# An antibody Fv against a Daphnia CUB domain-containing protein

Target, a CUB domain-containing protein from Daphnia: MIQFRTPEIKNSKTFNWRITTITPTVQYLVGEKGTLKSPNYPATYPDSSDFRWNIVTAPHTKIQLLFALLETQEEFDFLYVYDGPTINSQLLLEKSGSEPLPFAVNSSTNQVLVRLTSDEAKAFPGFLAVYSTL

Starting Fv, with each chain numbered sequentially: VH: EVQLVQSGAEVKKPGESLKISCQAFGYSETFEDVEWIRQMPGQGLEWIGLIDTVVSYINYNENFKGQATLSADKSSSTAYLQWSSLKASDTAMYFCARPNLKSPLHHALDYWGQGTMVTVSS VL: DVVMTQTPLSLPVTPGEPASISCTSGQSVENSVGTNELHWYLQKPGQSPKLLIYKASKRASGVPDRFSGSGSGTDFTLKISRVEAEDVGVYFCSQKLGVPVTFGQGTKLEIK

Predicted starting complex, target first:
Amino acid sequence: MIQFRTPEIKNSKTFNWRITTITPTVQYLVGEKGTLKSPNYPATYPDSSDFRWNIVTAPHTKIQLLFALLETQEEFDFLYVYDGPTINSQLLLEKSGSEPLPFAVNSSTNQVLVRLTSDEAKAFPGFLAVYSTL
Amino acid sequence: EVQLVQSGAEVKKPGESLKISCQAFGYSETFEDVEWIRQMPGQGLEWIGLIDTVVSYINYNENFKGQATLSADKSSSTAYLQWSSLKASDTAMYFCARPNLKSPLHHALDYWGQGTMVTVSS
Amino acid sequence: DVVMTQTPLSLPVTPGEPASISCTSGQSVENSVGTNELHWYLQKPGQSPKLLIYKASKRASGVPDRFSGSGSGTDFTLKISRVEAEDVGVYFCSQKLGVPVTFGQGTKLEIK
């Protein structure tokens, strides 16, 4: 797979370099409960990706995420969970590798961001999760 | 490698407005989070706020709400800080910065612009 | 807002001697995964701040090993084992647990 970036333009000469920037894919999940999973699950997630799920529940509620499993490339492909709507919110989870047993992540707010990043090589099944309002 | 290039120094009179830019180069990472920090002469660093262009989110330091306005143009990878009705006390160096987007440096402000000096003199 | 307090604010040092800077936060800066979101920046004269230490104790790329960070929760320390002339500048601690981001007042390190 060849990655290309945004073209660069110089003042004195016209050079066009194609470089592919990873563009985040954001899915919004609104409601009391729902399901989220990595792309292609149970097959492998795409390389060179940044997938995001922004979960929003009713005001003054909290969210519980229950992950059935996690399987990513250790040290390279990460699952993040943020206690809020952006990557600047406090981290509730920052994990790579294998978690074959179910685990829970609880927010302190009614908004959670789930993020899966992958590098250019070796992909895994990723994750399957449900969320509910607390 | 990401580089942040800011617009040049400005001299302003009280009551005028300010618009400074911060353009990102080095295209391996998405243009997303830009944070703004100011430093009054001889003083420390004050966080003004951030803009996240991926989720259309802006957060301001409460001390600067109503004065600062953050915006961005994703197509040119440029963020803007606007400041209305400048006072002499707004004389400062204004920096843009961005966090590292991935582990292990995630959240640390790893990239800083060169700064824009703004002088407000009566 | 999480108040960050640095001591000392002025630190004159003889070259070759050690230096130590304290940073105290008004509340814990440890996130839910056990990581301290406490970062140190060095602003050399006429320059932008540059990341020096991240996550309390990790050196940023290119930072000499004479710099070390330690601490957890609310109390953090930056140490320079042997100060060199190039270390002159203002050192800031910062917390980035979430928003808003806050900075200590800065410690100006000078050569005696």

Every structure and outcome here comes from computer prediction of the interface, with nothing measured.

## The light chain and heavy CDR-H1

What does light E37V + L97P do to the starting design?

Prediction: The pair is predicted to weaken binding and is dropped. Light E37 grazes target L91, whereas valine finds no steady partner. Light L97 skims target N88, S89 and Q90, and proline skims only Q90. Light N31 and S32 also stop packing against target Q90 and L92, so the replaced residues may help position their neighbours.

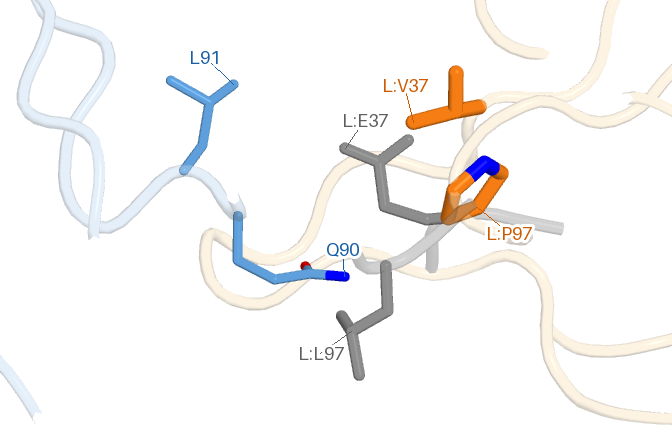
Light E37V + L97P near target Q90 and L91, with old side chains gray, new ones orange and target residues blue. Throughout, dashed lines are the polar contacts of just the one model drawn; the text goes by what most predictions agree on, which may be fewer bonds.

How does heavy Y27T + E29L + light G98Q compare?

Prediction: It comes out far behind the start in the prediction. Heavy L29 gains backbone hydrogen bonds to target T20 and I22, heavy T27 stays marginal, and light Q98 loses glycine's faint contacts. The pose shifts, taking heavy H106 off target Y80 and I87, a cost the new bonds apparently cannot repay.

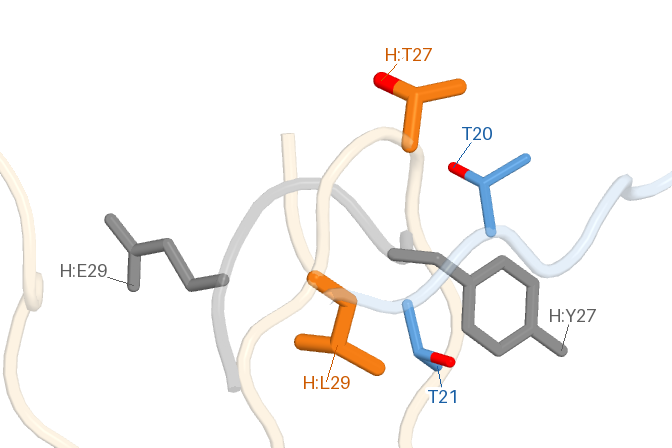
Heavy Y27T + E29L near target T20 and T21, with the old binder laid onto the new pose.

## Across the heavy-chain loops

What follows from heavy N100D alone?

Prediction: This swap is a predicted loss. Neither side chain holds a contact with the target, and heavy L101 even gains packing against target I87, so the contacts do not explain the result.

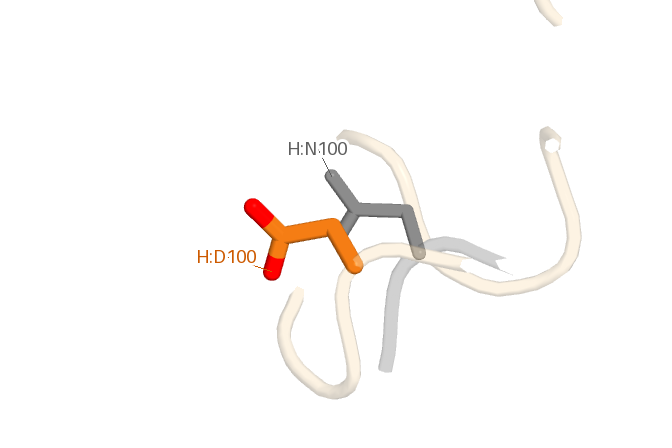
Heavy N100D, with no target residue close enough to draw.

Where does heavy Y27F + L50N + light K96N leave the design?

Prediction: Modelled binding is about the same, and the start is retained. Target N88 loses its packing against heavy L50 and its hydrogen bond from light K96, while heavy F27 only brushes target T21. New contacts may compensate: heavy T30 bonds backbone to backbone with target I22, and heavy L101 rests against target I87.

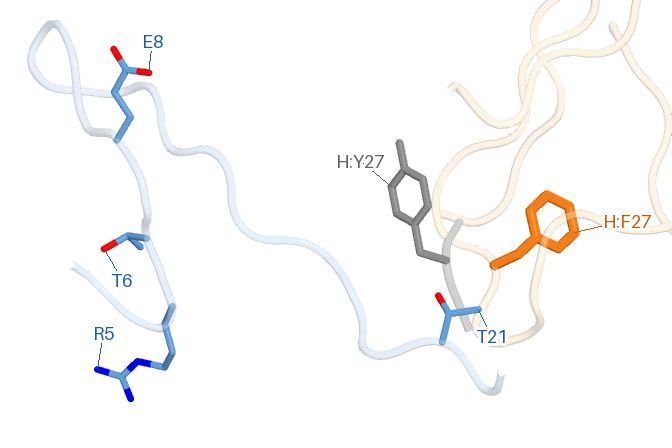
Heavy Y27F near target R5, T6, E8 and T21.

What is the effect of heavy S28N?

Prediction: It finishes level in the prediction and is not kept. Serine has no steady contact, whereas asparagine lies against target F4 and forms a backbone hydrogen bond with target T20. Extra contacts at this edge seem to add little.

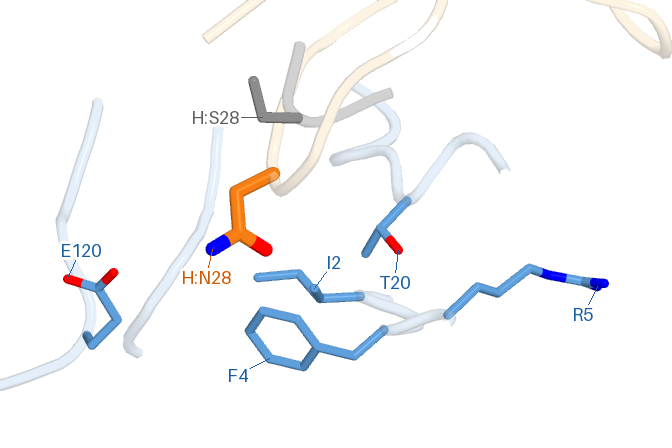
Heavy S28N near target F4, R5 and T20.

How does heavy Y27N + L50F + V54F fare?

Prediction: The modelled interface deteriorates. Heavy N27 remains peripheral, heavy F50 meets target N88 as leucine does, and heavy F54 reaches target V26 as well as P24. However, the pose moves, parting heavy V55 from target T86 and costing heavy S103 its packing with target F78 and its bond to target Y80. The added rings may be too bulky for the original fit.

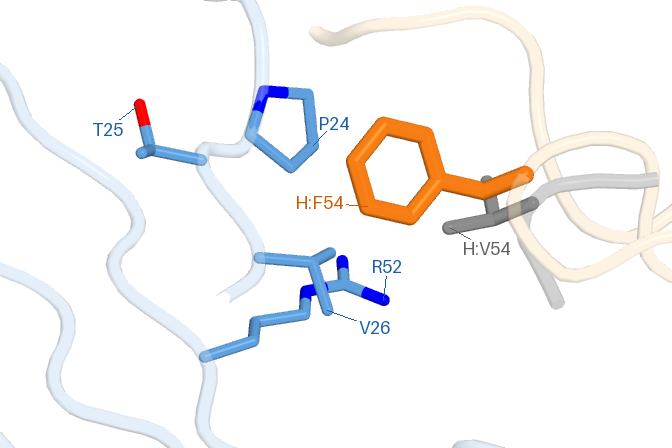
Heavy V54F near target P24, V26 and R52.

What happens with heavy Y27H + V54A + L101P?

Prediction: This round is predicted to strengthen binding and gives the best design so far. Heavy H27 has no lasting contact, and heavy A54 gives up valine's packing against target P24. Heavy P101 preserves the backbone hydrogen bond to target R115, and its ring may stiffen CDR-H3. Heavy D52 gains a hydrogen bond to target T86, and light K96 now also presses against target N88. No single swap can be credited.

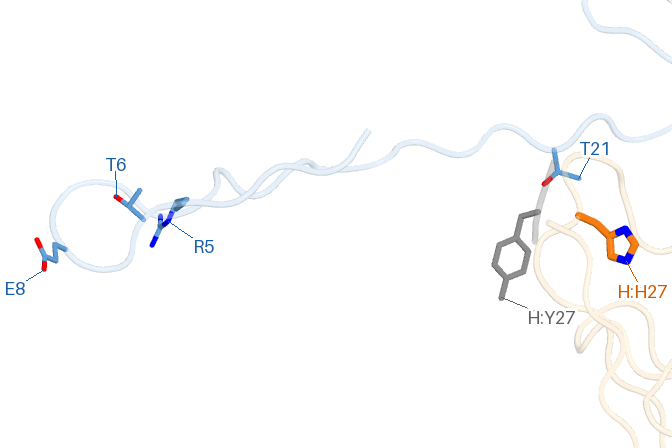
Heavy Y27H near target R5, T6, E8 and T21.

## Around target N88 and Q90

With those three swaps carried forward, what does heavy D33S do?

Prediction: The design is predicted to bind more tightly, and the swap is kept. Both residues hydrogen-bond to target N88, so the contacts show no reason for the gain. Serine may supply the bond without the cost of partly burying a charge.

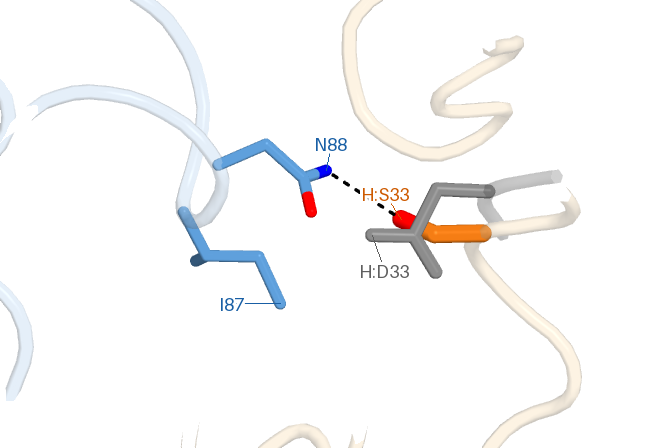
Heavy D33S near target I87 and N88.

How does light L97I + V99F compare with the best design so far?

Prediction: Predicted binding hardly changes, and the pair is left out. Light I97 trades a backbone hydrogen bond with target Q90 for packing. Light F99 settles against target N88, but light K96 loses its hold on that residue. The exchanges appear to cancel.

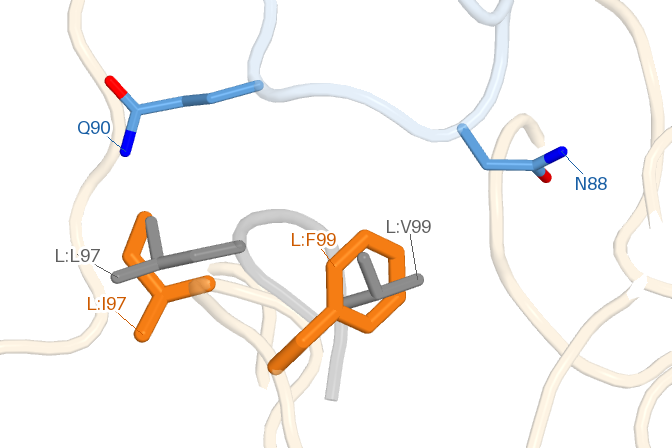
Light L97I + V99F near target N88 and Q90.

What comes of light N31H?

Prediction: This single swap brings a large predicted loss. Histidine sits against target Q90 as asparagine does, but the pose changes, and light S32, light K96 and heavy S103 lose their packing with target L92, N88 and Y80, respectively. The larger ring probably cannot fit without displacing both chains.

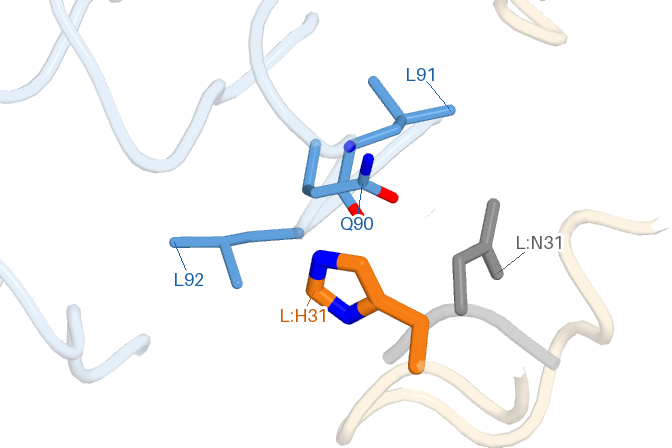
Light N31H near target Q90, L91 and L92.

What does heavy K102D + H106F + light S32Y produce?

Prediction: It is predicted to bind far more weakly. Beforehand, heavy K102 lies against target T117 and light S32 against target L92. Heavy H106 nestles among target Y80, Y82, I87 and L91, making a hydrogen bond to Y82 that a phenylalanine side chain cannot form. The variant cannot be placed reliably, so its contacts and the swap responsible are unknown.

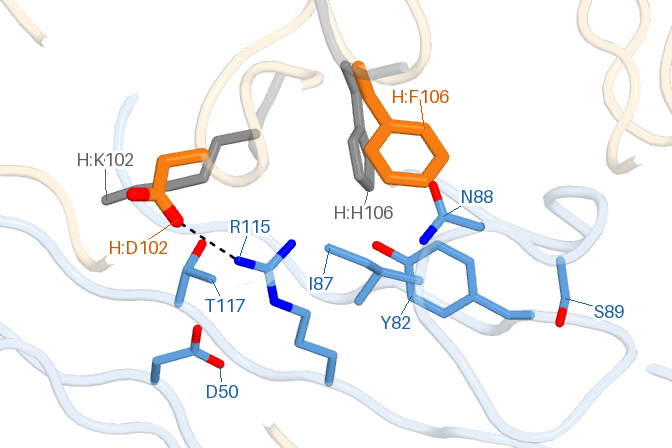
Heavy K102D + H106F near target Y82, I87, R115 and T117.

How does the interface respond to heavy H107N + light G98H?

Prediction: The modelled interface deteriorates sharply. Heavy H107 hydrogen-bonds to the backbone of target I87 and packs against target N88 and L91, while asparagine only grazes N88. Light H98 finds no steady partner, and the pose shifts. The smaller asparagine may fail to fill histidine's place, though the light swap could also contribute.

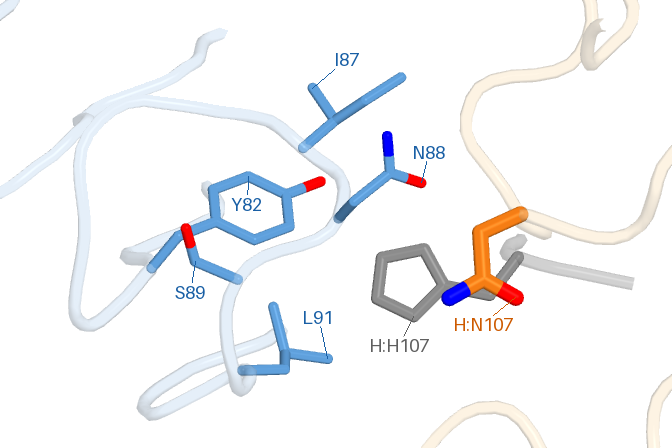
Heavy H107N near target I87, N88 and L91.

What about heavy S33H + light L97S?

Prediction: The pair falls far behind in the prediction, with no dependable pose to inspect. Before the swaps, heavy S33 hydrogen-bonds to target N88, and light L97 bonds backbone to backbone with target Q90. Histidine may crowd target N88, but this round does not separate the two effects.

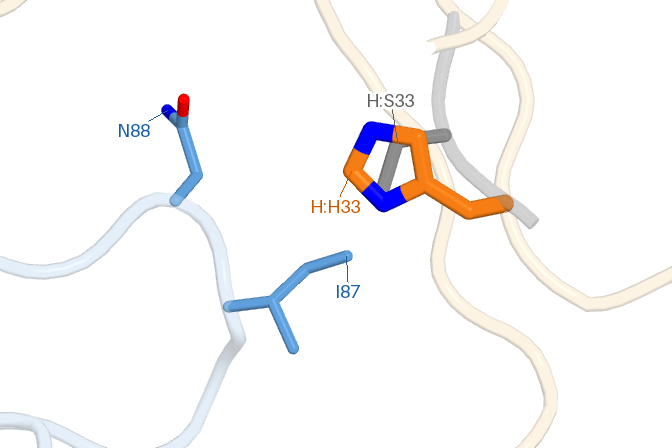
Heavy S33H near target I87 and N88.

## The CDR1 loops and the tip of CDR-H3

Where does heavy S28L + Y57W + S103K land?

Prediction: It is predicted to weaken binding greatly. Heavy W57 keeps tyrosine's contacts with target P85 and T86, but heavy L28 loses the backbone bond that serine by now makes with target I22. Heavy S103 fits against target F78, Y80 and E94, hydrogen-bonding to the latter two. Lysine holds none of them, although its charge complements target E94. The pose moves, and heavy H106 loses its bond to target Y82.

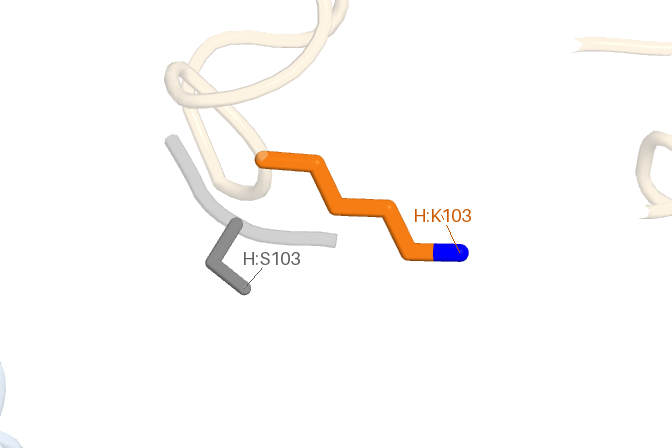
Heavy S103K, with the old binder laid onto the new pose and no target residue close enough to draw.

What results from heavy S28H + F31S?

Prediction: The outcome is a predicted tie, so neither swap is kept. Heavy H28 gives up the backbone bond to target I22, and heavy T30 leaves target P24. Heavy position 31 has no steady contact either way. This edge again looks tolerant.

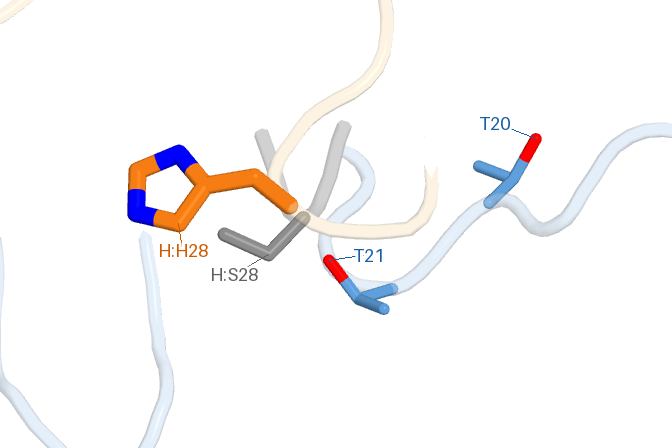
Heavy S28H near target T20 and T21.

How does heavy S103H + light S32G perform?

Prediction: The pair comes out ahead in the prediction and is kept. Heavy H103 loses serine's hydrogen bond to target E94 but retains the packing with target F78, Y80 and E94 and the backbone bond to Y80. Its ring may suit this aromatic patch. Light G32 exchanges packing against target L92 for backbone hydrogen bonds to target Q90 and L91, perhaps because glycine lets the loop approach closely. Light V33 and L97 gain packing with target L91 and Q90. Either swap, or both, could account for the gain.

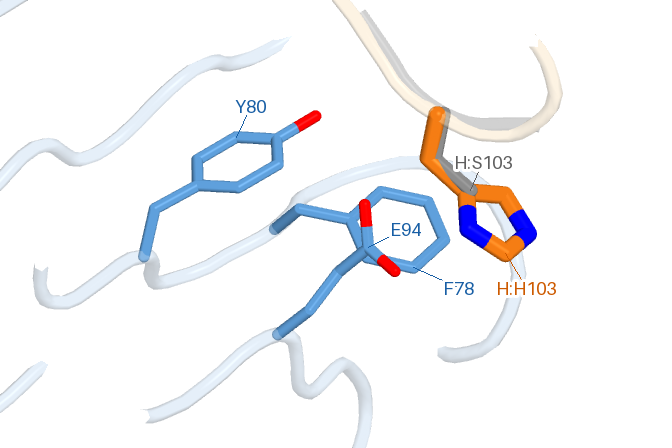
Heavy S103H near target F78, Y80 and E94.

## The whole interface

The overall best design carries heavy Y27H + D33S + V54A + L101P + S103H + light S32G and is predicted to bind far more tightly than the start.

Final Fv: VH: EVQLVQSGAEVKKPGESLKISCQAFGHSETFESVEWIRQMPGQGLEWIGLIDTAVSYINYNENFKGQATLSADKSSSTAYLQWSSLKASDTAMYFCARPNPKHPLHHALDYWGQGTMVTVSS VL: DVVMTQTPLSLPVTPGEPASISCTSGQSVENGVGTNELHWYLQKPGQSPKLLIYKASKRASGVPDRFSGSGSGTDFTLKISRVEAEDVGVYFCSQKLGVPVTFGQGTKLEIK

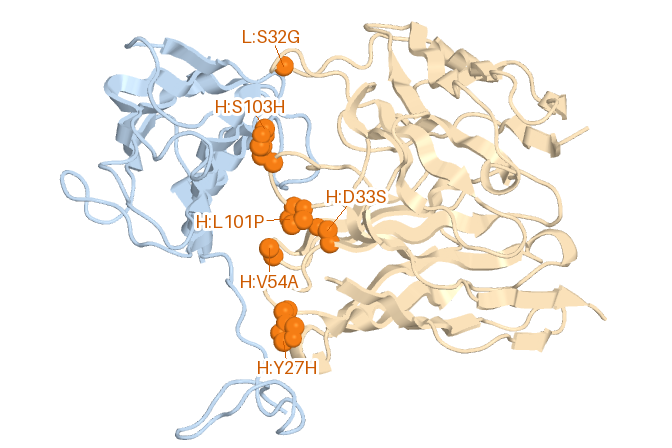
The final complex, with the target pale blue, the binder pale orange and side chains that differ from the start as orange spheres.

The predictions favor a binder that grips the target loop from P85 to L91 and the neighbouring aromatics F78, Y80 and Y82. Histidines at heavy 106 and 107 supply both packing and hydrogen bonds there, and heavy 103 accommodates serine or histidine. Facing target N88, a small, neutral hydrogen-bonding residue is favored at heavy 33. Along target Q90 to L93, the favored light loop has compact N31 and G32 followed by hydrophobic V33. Heavy D52, V55 and Y57 surround target T86, while heavy E32 forms a salt bridge with target R52.

The predictions argue directly against histidine at light 31 and aspartate at heavy 100. Less certainly, because these swaps come with others, they disfavor large rings at heavy 33 or 54, lysine at heavy 103, and replacing heavy H106 or H107. Extra contacts near target T20 bring little predicted benefit, and every round that shifts the pose is a predicted loss.